# Reading a Binder Interface Edit by Edit: The EF1B Beta/Delta Exchange Domain

The target is the guanine nucleotide exchange domain of translation elongation factor EF1B, beta/delta subunit, from Bilateria.

Target sequence: RATLMTRLPSAKSRYVLPATPPATPNDASDEEDIDLFGSDDEAESAEVARIKEKRLAEYAAKKSKKPALIAKSSILLDVKPWDDETDMSKLEECVRSVSMDGLLWGQSKLVPVGYGIKKLQIGCVVEDDKVGTDMLEEAITAFEEYVQSVDVAAFNKI

Starting binder, a 64-residue minibinder: SKEEEMRFYLETLRILKARYFKKKKKLKRAAKNGDMKEYYKLKKQLARLKRRHKRTMNRLEALN

In silico complex, binder last:
Amino acid sequence: RATLMTRLPSAKSRYVLPATPPATPNDASDEEDIDLFGSDDEAESAEVARIKEKRLAEYAAKKSKKPALIAKSSILLDVKPWDDETDMSKLEECVRSVSMDGLLWGQSKLVPVGYGIKKLQIGCVVEDDKVGTDMLEEAITAFEEYVQSVDVAAFNKI
Amino acid sequence: SKEEEMRFYLETLRILKARYFKKKKKLKRAAKNGDMKEYYKLKKQLARLKRRHKRTMNRLEALN
């Protein structure tokens, strides 16, 4: 009966492993197999992600679970106000209030476009399968009181 | 520069015009369907677009 169906519990409760989830604290998480270190989450992960993508192609034939194949992109948006009287603090507040699964807002700055008018240049990281630029543009331009238009200033796969 | 500002205002007018026509179509549909809640919402939004258009025209004229 020990059916050859390997999806069975067979003494291996995968949930037992969650007691050591690589997900939370700084530890030698799954990247680590290879593997690294708490404070590196911010600066190193982009480069590590690029390296892992290359190795993912190499590892296709290799060992298990190549890490989550979550395709992400870094997007830089230019959000233009209607005029120089537009409250840019409120405009940014509106933009950052846009929330959807797979979207993470980053840093921003005000960039002059001439004669007292500034645009909001704001970065974000999105999961490609969940968030598209058209969704962001639509959600942001819905703030009709503040937002004239949104342009994608840069788009890079991570 | 003055050219950049003029270009910005001209683009603003273009976008305002496009949004105005789009909402005007929605207003006519709401009126035809008897959806008065949507009708008054759209009327308020249209009035706002018209005020912004007028202000933008005034600023463009001030640039000569």

Every structure and every binding outcome in this document is computed from structure-based models; none has been measured.

## Step 1: T12S

Problem: T12 sits on the binder's helix 1, where it rests against the target's W82 and hydrogen-bonds to the target's Q148. The edit T12S trims one methyl group and keeps the hydroxyl. Quick sanity check on T12S: predicted gain, loss, or wash?

Solution: A predicted gain. S12 keeps both contacts, touching W82 and hydrogen-bonding to Q148, while the modelled pose shifts. Serine's hydroxyl plausibly explains why the hydrogen bond survives, but the contacts do not show where the improvement comes from. T12S is carried forward, so the parent sequence now has S12.

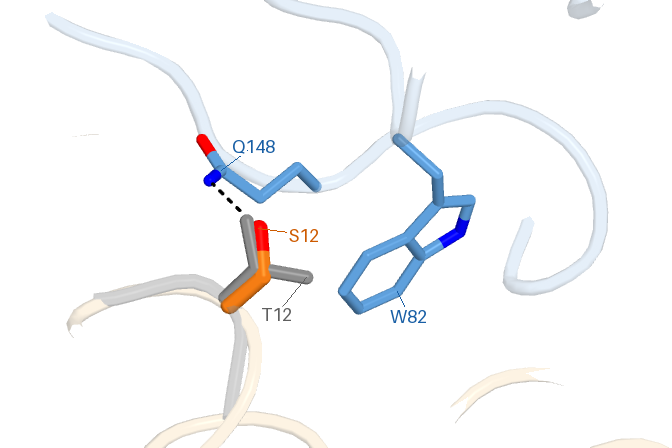
Close-up of T12S with the old binder laid onto the new pose: old side chain gray, new one orange, and the target's W82 and Q148 blue. The close-ups each come from a single predicted structure, whose polar contacts are dashed; the text goes by what most predictions agree on, which may be fewer bonds.

## Step 2: F8L

Problem: F8, on helix 1 of the binder, lies among the target's K80, W82, Y115, I117 and Q148, and its backbone hydrogen-bonds to Q148. The edit F8L replaces the aromatic ring with a smaller, branched aliphatic side chain. Is F8L predicted to be harmful or helpful to the complex with the target?

Solution: Harmful, by a large predicted margin. The model does not settle on a trustworthy placement for the edited binder, so no new contacts can be read from it. A likely reason is that leucine is too small, and lacks the flat ring, to fill the space that F8 occupies. The parent sequence keeps F8.

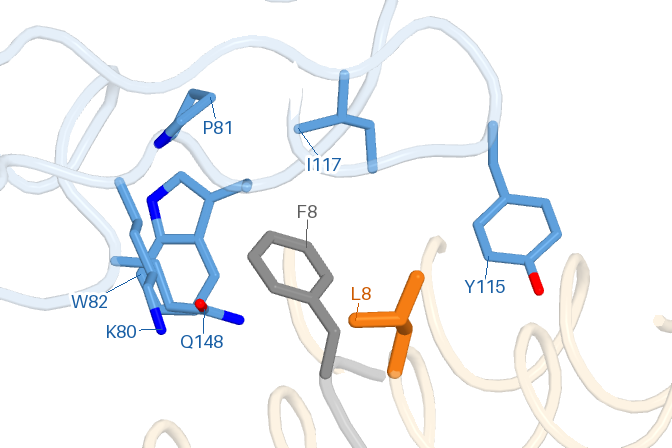
Close-up of F8L, with the target's K80, W82, Y115, I117 and Q148 among the residues drawn.

## Step 3: R59K

Problem: R59 sits on the binder's helix 2, facing an acidic loop of the target. It lies against D83 and forms salt bridges with D84 and E85. The edit R59K keeps the positive charge but changes the group that carries it. In predicted binding, is the R59K variant an improvement or a regression over the parent sequence?

Solution: A predicted improvement. K59 makes the same set of contacts, resting on D83 and pairing with D84 and E85, in a shifted pose. The retained charge probably explains why the salt bridges persist. Why lysine comes out ahead of arginine is not visible in the contacts. R59K joins T12S in the parent sequence.

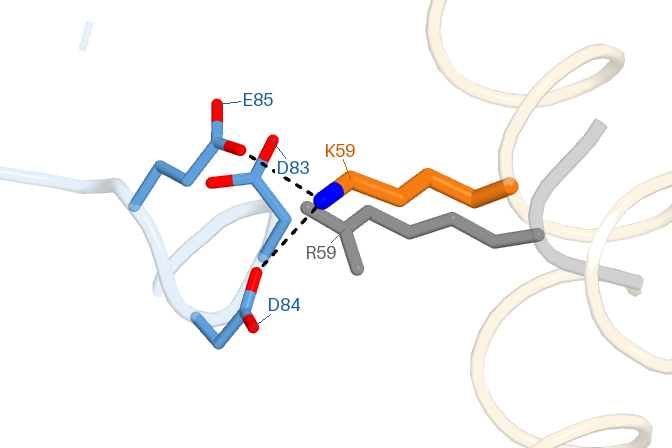
Close-up of R59K, showing the target's D83, D84 and E85.

## Step 4: Y9N

Problem: Y9, on helix 1 of the binder, touches the target's D83 and I117. The edit Y9N swaps a large aromatic side chain for a small polar one. Imagine a version of this binder that differs from the parent sequence only by Y9N. How would its predicted affinity for the target compare?

Solution: Lower predicted affinity than the parent sequence. N9 holds no lasting contact with the target, and the pose shifts. The binder's K59 also loses its contact with D83 and its salt bridge with E85. Asparagine is probably too small to replace the surface that tyrosine offers. The edit is dropped and Y9 stays.

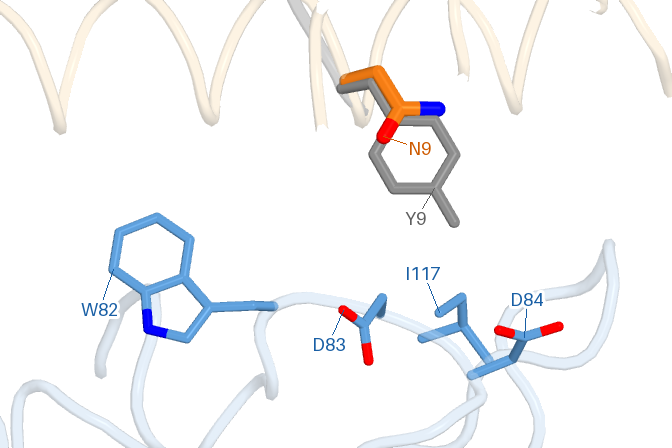
Close-up of Y9N, showing the target's W82, D83, D84 and I117.

## Step 5: R19F

Problem: R19, on helix 1 of the binder, lies against the target's W82, and its side chain hydrogen-bonds to the backbone of Q148. The edit R19F trades a long charged side chain for an aromatic, uncharged one. What is the predicted binding verdict on R19F?

Solution: Unfavorable: much weaker predicted binding. F19 still touches W82 and also meets E144, but the hydrogen bond to the Q148 backbone is gone and the pose shifts. Phenylalanine's side chain cannot hydrogen-bond, which is a likely part of the cost. The parent sequence keeps R19.

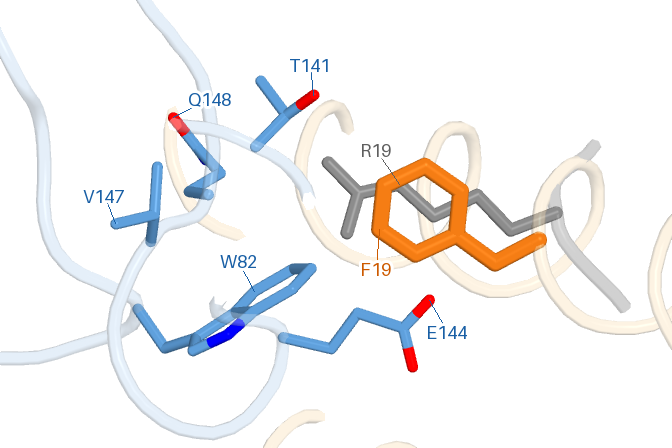
Close-up of R19F, showing the target's W82, T141, E144, V147 and Q148.

## Step 6: F8L, tried again

Problem: The parent sequence now carries K59 as well as S12, so F8L gets a second test in a changed background. F8 here touches the target's K80, W82, Y115, I117 and Q148. Quick sanity check on F8L: predicted gain, loss, or wash?

Solution: A predicted loss, and again a large one. This time the contacts can be read: L8 reaches only I117, with a backbone hydrogen bond to Q148. The pose shifts, and the binder's E4 and E5 both lose their contact with Y115. The smaller side chain likely leaves much of the surface around F8 uncovered. F8 stays in the parent sequence.

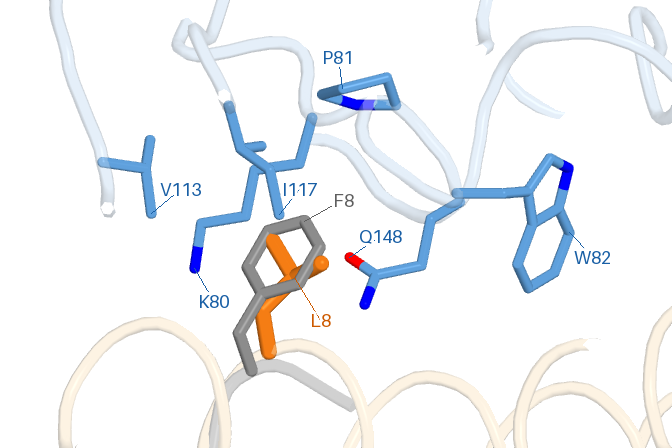
Close-up of the second F8L test with the old binder laid onto the new pose, with the target's K80, W82, I117 and Q148 among the residues drawn.

## Step 7: E5A and F8W

Problem: Two edits arrive together on the binder's helix 1. E5 rests against the target's Y115, and E5A cuts it back to a small, uncharged side chain. F8 touches K80, W82, Y115, I117 and Q148, and F8W exchanges it for a larger aromatic. Is the pair predicted to be harmful or helpful to the complex with the target?

Solution: Helpful, according to the prediction. A5 still touches Y115. W8 lies against K80, P81, V113 and I117, its side chain hydrogen-bonds to the backbone of P81, and its own backbone hydrogen-bonds to Q148. In the shifted pose, the binder's K2 and L63 now reach Y115 and S12 gains a hydrogen bond to the backbone of W82, while E4 loses Y115 and R52 loses its salt bridge with D83. Tryptophan's size and its ability to hydrogen-bond may contribute, but the two edits are never separated, so neither earns the credit alone. Both enter the parent sequence.

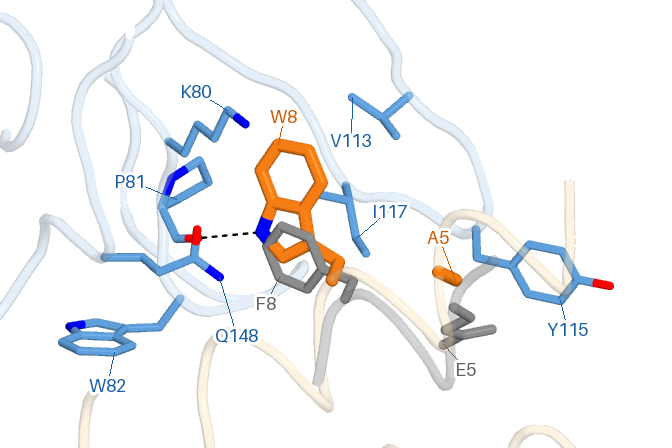
Close-up of F8W and E5A, with the target's K80, P81, V113, Y115, I117 and Q148 among the residues drawn.

## Step 8: I15V

Problem: I15, on helix 1 of the binder, lies against the target's W82 and Q148. The edit I15V removes one methylene and keeps a branched, greasy side chain. In predicted binding, is the I15V variant an improvement or a regression over the parent sequence?

Solution: Neither; it is predicted to perform on par. V15 keeps both contacts, and the binder's E11 now touches Q148. The two side chains are probably similar enough in size and character to serve equally here. The parent sequence is unchanged.

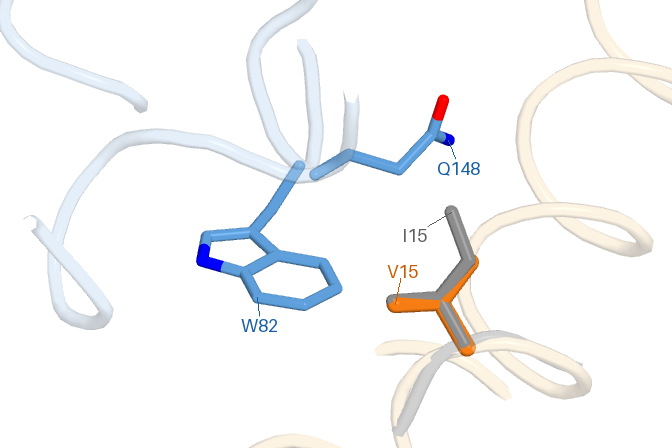
Close-up of I15V with the old binder laid onto the new pose, showing the target's W82 and Q148.

## Step 9: N64Q

Problem: N64 is the binder's last residue, in a loop, with no lasting contact with the target. The edit N64Q lengthens the side chain and keeps its amide. Imagine a version of this binder that differs from the parent sequence only by N64Q. How would its predicted affinity compare?

Solution: Comparable, roughly unchanged in the prediction. Q64 makes no lasting contact either, which fits the flat result. The binder's Y9 gains a hydrogen bond to D84, without a visible benefit. N64 stays.

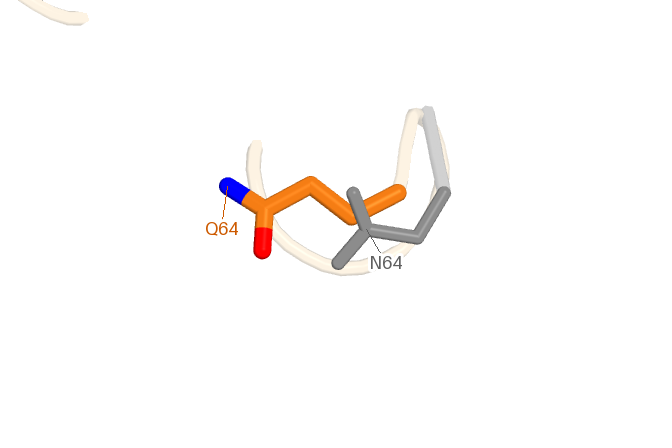
Close-up of N64Q with the old binder laid onto the new pose; no target residue is close enough to be drawn.

## Step 10: F21Y and A47D

Problem: F21 on helix 1 and A47 on helix 2 of the binder both lack a lasting contact with the target. F21Y adds a hydroxyl to the ring; A47D introduces a negative charge. What is the predicted binding verdict on the pair?

Solution: Indifferent: no real change is predicted. Neither Y21 nor D47 gains a lasting contact, though the pose shifts and the binder's E11 touches Q148. Their position away from the working contacts likely explains the result. Neither edit is kept.

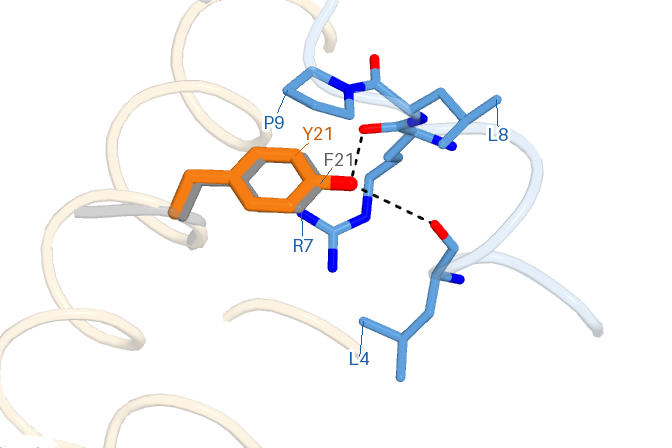
Close-up of F21Y from the F21Y and A47D pair, with the old binder laid onto the new pose, showing the target's L4, R7, L8 and P9.

## Step 11: F21Y and K54D

Problem: F21Y returns, now beside K54D on the binder's helix 2. Neither F21 nor K54 has a lasting contact with the target, and K54D reverses a charge. Quick sanity check on the pair: predicted gain, loss, or wash?

Solution: A predicted wash. Y21 and D54 remain without lasting contacts, and E11 of the binder again touches Q148. Even a charge reversal seems to matter little at a position this detached from the target. The parent sequence stands.

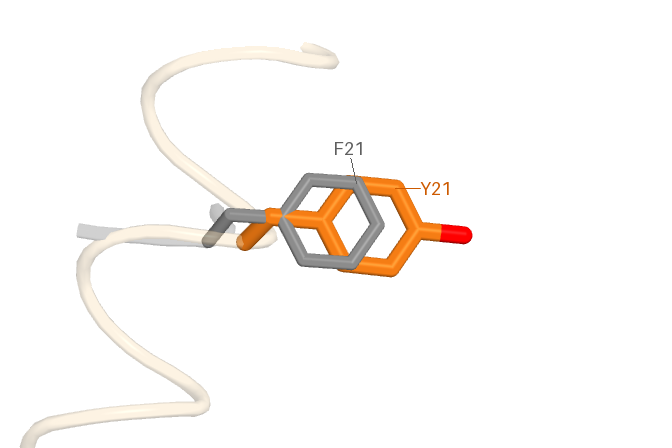
Close-up of F21Y from the F21Y and K54D pair; no target residue is close enough to be drawn.

## Step 12: I15V and K54D

Problem: This step joins I15V, at a residue touching the target's W82 and Q148, with K54D, at a residue with no lasting target contact. Is the pair predicted to be harmful or helpful to the complex with the target?

Solution: Neither; roughly neutral in the prediction. V15 keeps W82 but loses Q148, while E11 of the binder picks up Q148. D54 still touches nothing lastingly. The shorter V15 may simply reach less far, at no clear cost. Neither edit is carried forward.

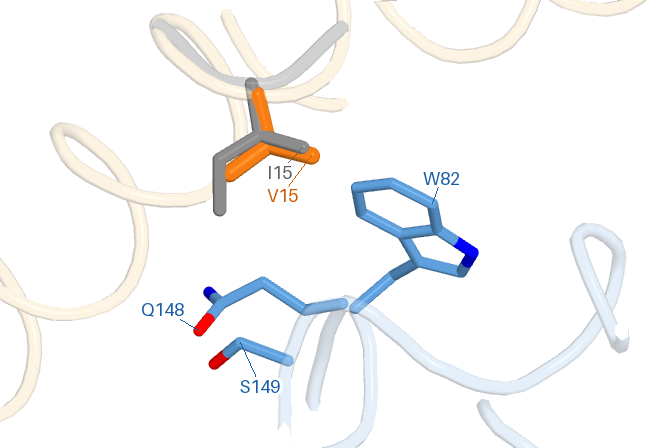
Close-up of I15V from the I15V and K54D pair, showing the target's W82, Q148 and S149.

## Step 13: K50A and K54D

Problem: K50 and K54, both on the binder's helix 2, make no lasting contact with the target. K50A removes one positive charge and K54D reverses another. In predicted binding, is the double variant an improvement or a regression over the parent sequence?

Solution: Neither; it is predicted to perform on par. A50 and D54 make no lasting contacts, although the pose shifts. These lysines probably add little to the modelled interface. Both remain in the parent sequence.

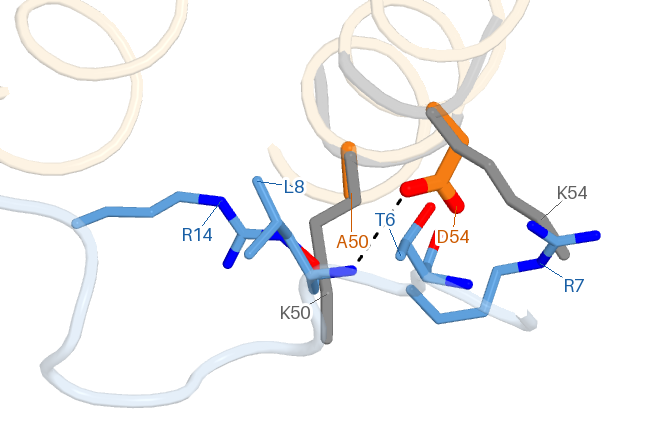
Close-up of K54D and K50A with the old binder laid onto the new pose, showing the target's T6, R7, L8 and R14.

## Step 14: K2R

Problem: K2, near the start of the binder's helix 1, rests against the target's Y115. The edit K2R keeps the positive charge on a different head group. Imagine a version of this binder that differs from the parent sequence only by K2R. How would its predicted affinity compare?

Solution: Comparable, with no meaningful predicted change. R2 touches Y115 just as K2 does. Two long, positively charged side chains are likely interchangeable here. K2 stays.

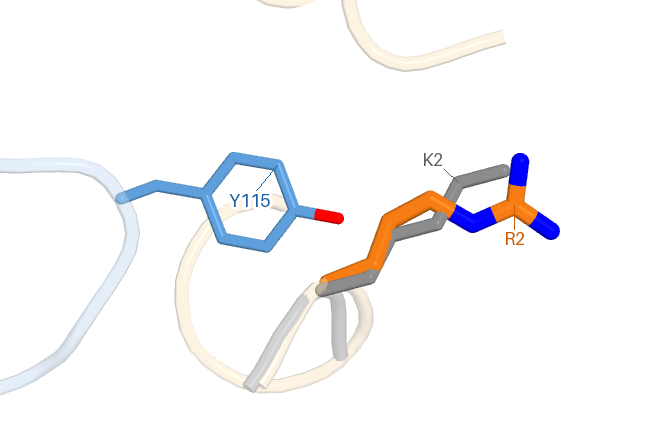
Close-up of K2R with the old binder laid onto the new pose, showing the target's Y115.

## Step 15: F21Y alone

Problem: F21Y now stands by itself. F21, on helix 1 of the binder, has no lasting contact with the target. What is the predicted binding verdict on F21Y?

Solution: Indifferent: no real change is predicted. Y21 makes no lasting contact, and E11 of the binder touches Q148. With the ring away from the target, an added hydroxyl probably has little to act on. F21 stays.

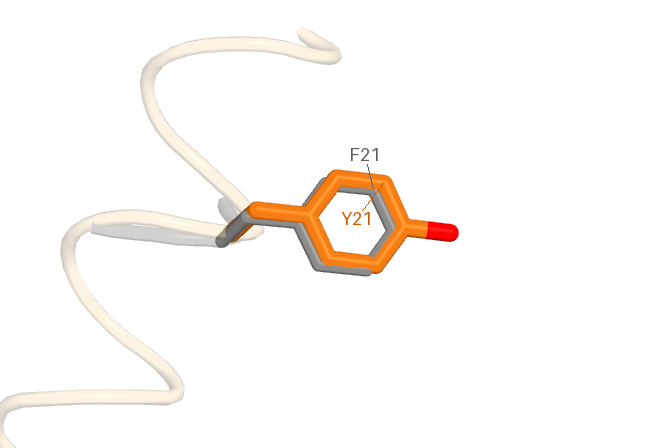
Close-up of F21Y alone; no target residue is close enough to be drawn.

## Step 16: E4Y

Problem: E4, on helix 1 of the binder, only grazes the target's V113. The edit E4Y replaces an acidic side chain with a large aromatic one. Quick sanity check on E4Y: predicted gain, loss, or wash?

Solution: A predicted wash. Y4 does settle against V113, but the binder's K59 loses its contact with D83. The new contact may be offset by the lost one. E4 stays.

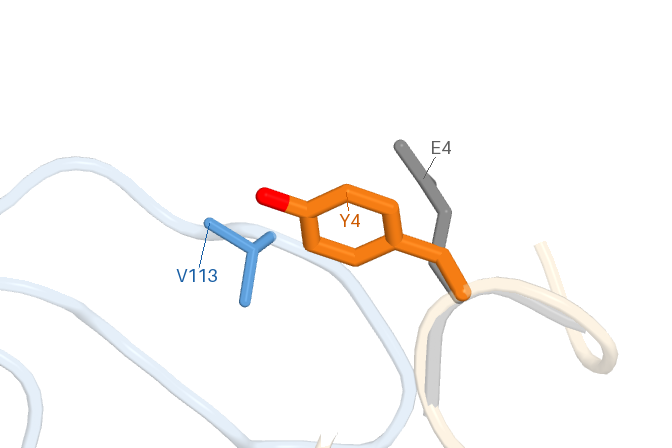
Close-up of E4Y, showing the target's V113.

## The best design

The best design is the one from step 7, carrying T12S, R59K, E5A and F8W. Its predicted binding is far stronger than that of the starting binder.

Final binder: SKEEAMRWYLESLRILKARYFKKKKKLKRAAKNGDMKEYYKLKKQLARLKRRHKRTMNKLEALN

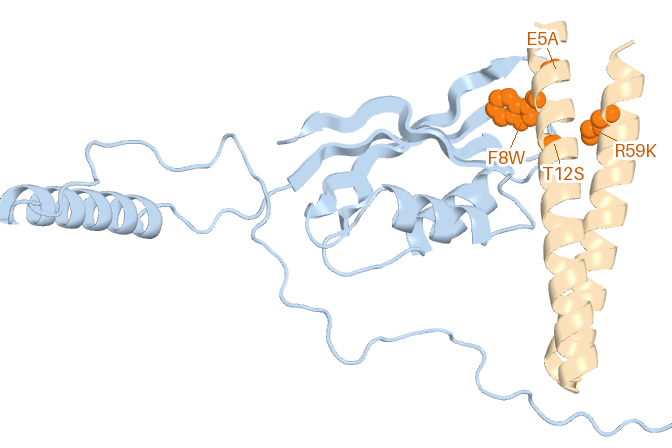
The whole final complex, with the target pale blue, the binder pale orange, and the side chains that differ from the start as orange spheres.

## What this target wants from a binder

The predictions favor a binder whose helix 1 covers the target's W82 and its surroundings. Position 8 wants a large aromatic: leucine fails badly there twice, while tryptophan succeeds, though only alongside E5A. Position 9 favors tyrosine over small, polar asparagine. Position 19 favors arginine, which combines contact with W82 and a hydrogen bond to the Q148 backbone; phenylalanine keeps only the first.

Position 12 suits a small hydroxyl side chain, with serine predicted better than threonine. Position 15 accepts isoleucine or valine, and position 2 accepts lysine or arginine. At position 5, alanine is compatible with a better design, but its own effect is unknown.

On helix 2, position 59 wants a positive charge facing the target's D83, D84 and E85, with lysine predicted better than arginine. R52 and K23 also meet acidic residues, E145 and E144, but no edit tests them.

The predictions advise against shrinking the aromatics at 8 and 9 or giving up the arginine at 19. They offer little reason to expect gains from the edits tried at 21, 47, 50, 54 and 64, which lie outside the lasting contacts. E4Y adds a warning: a new contact does not by itself bring stronger predicted binding.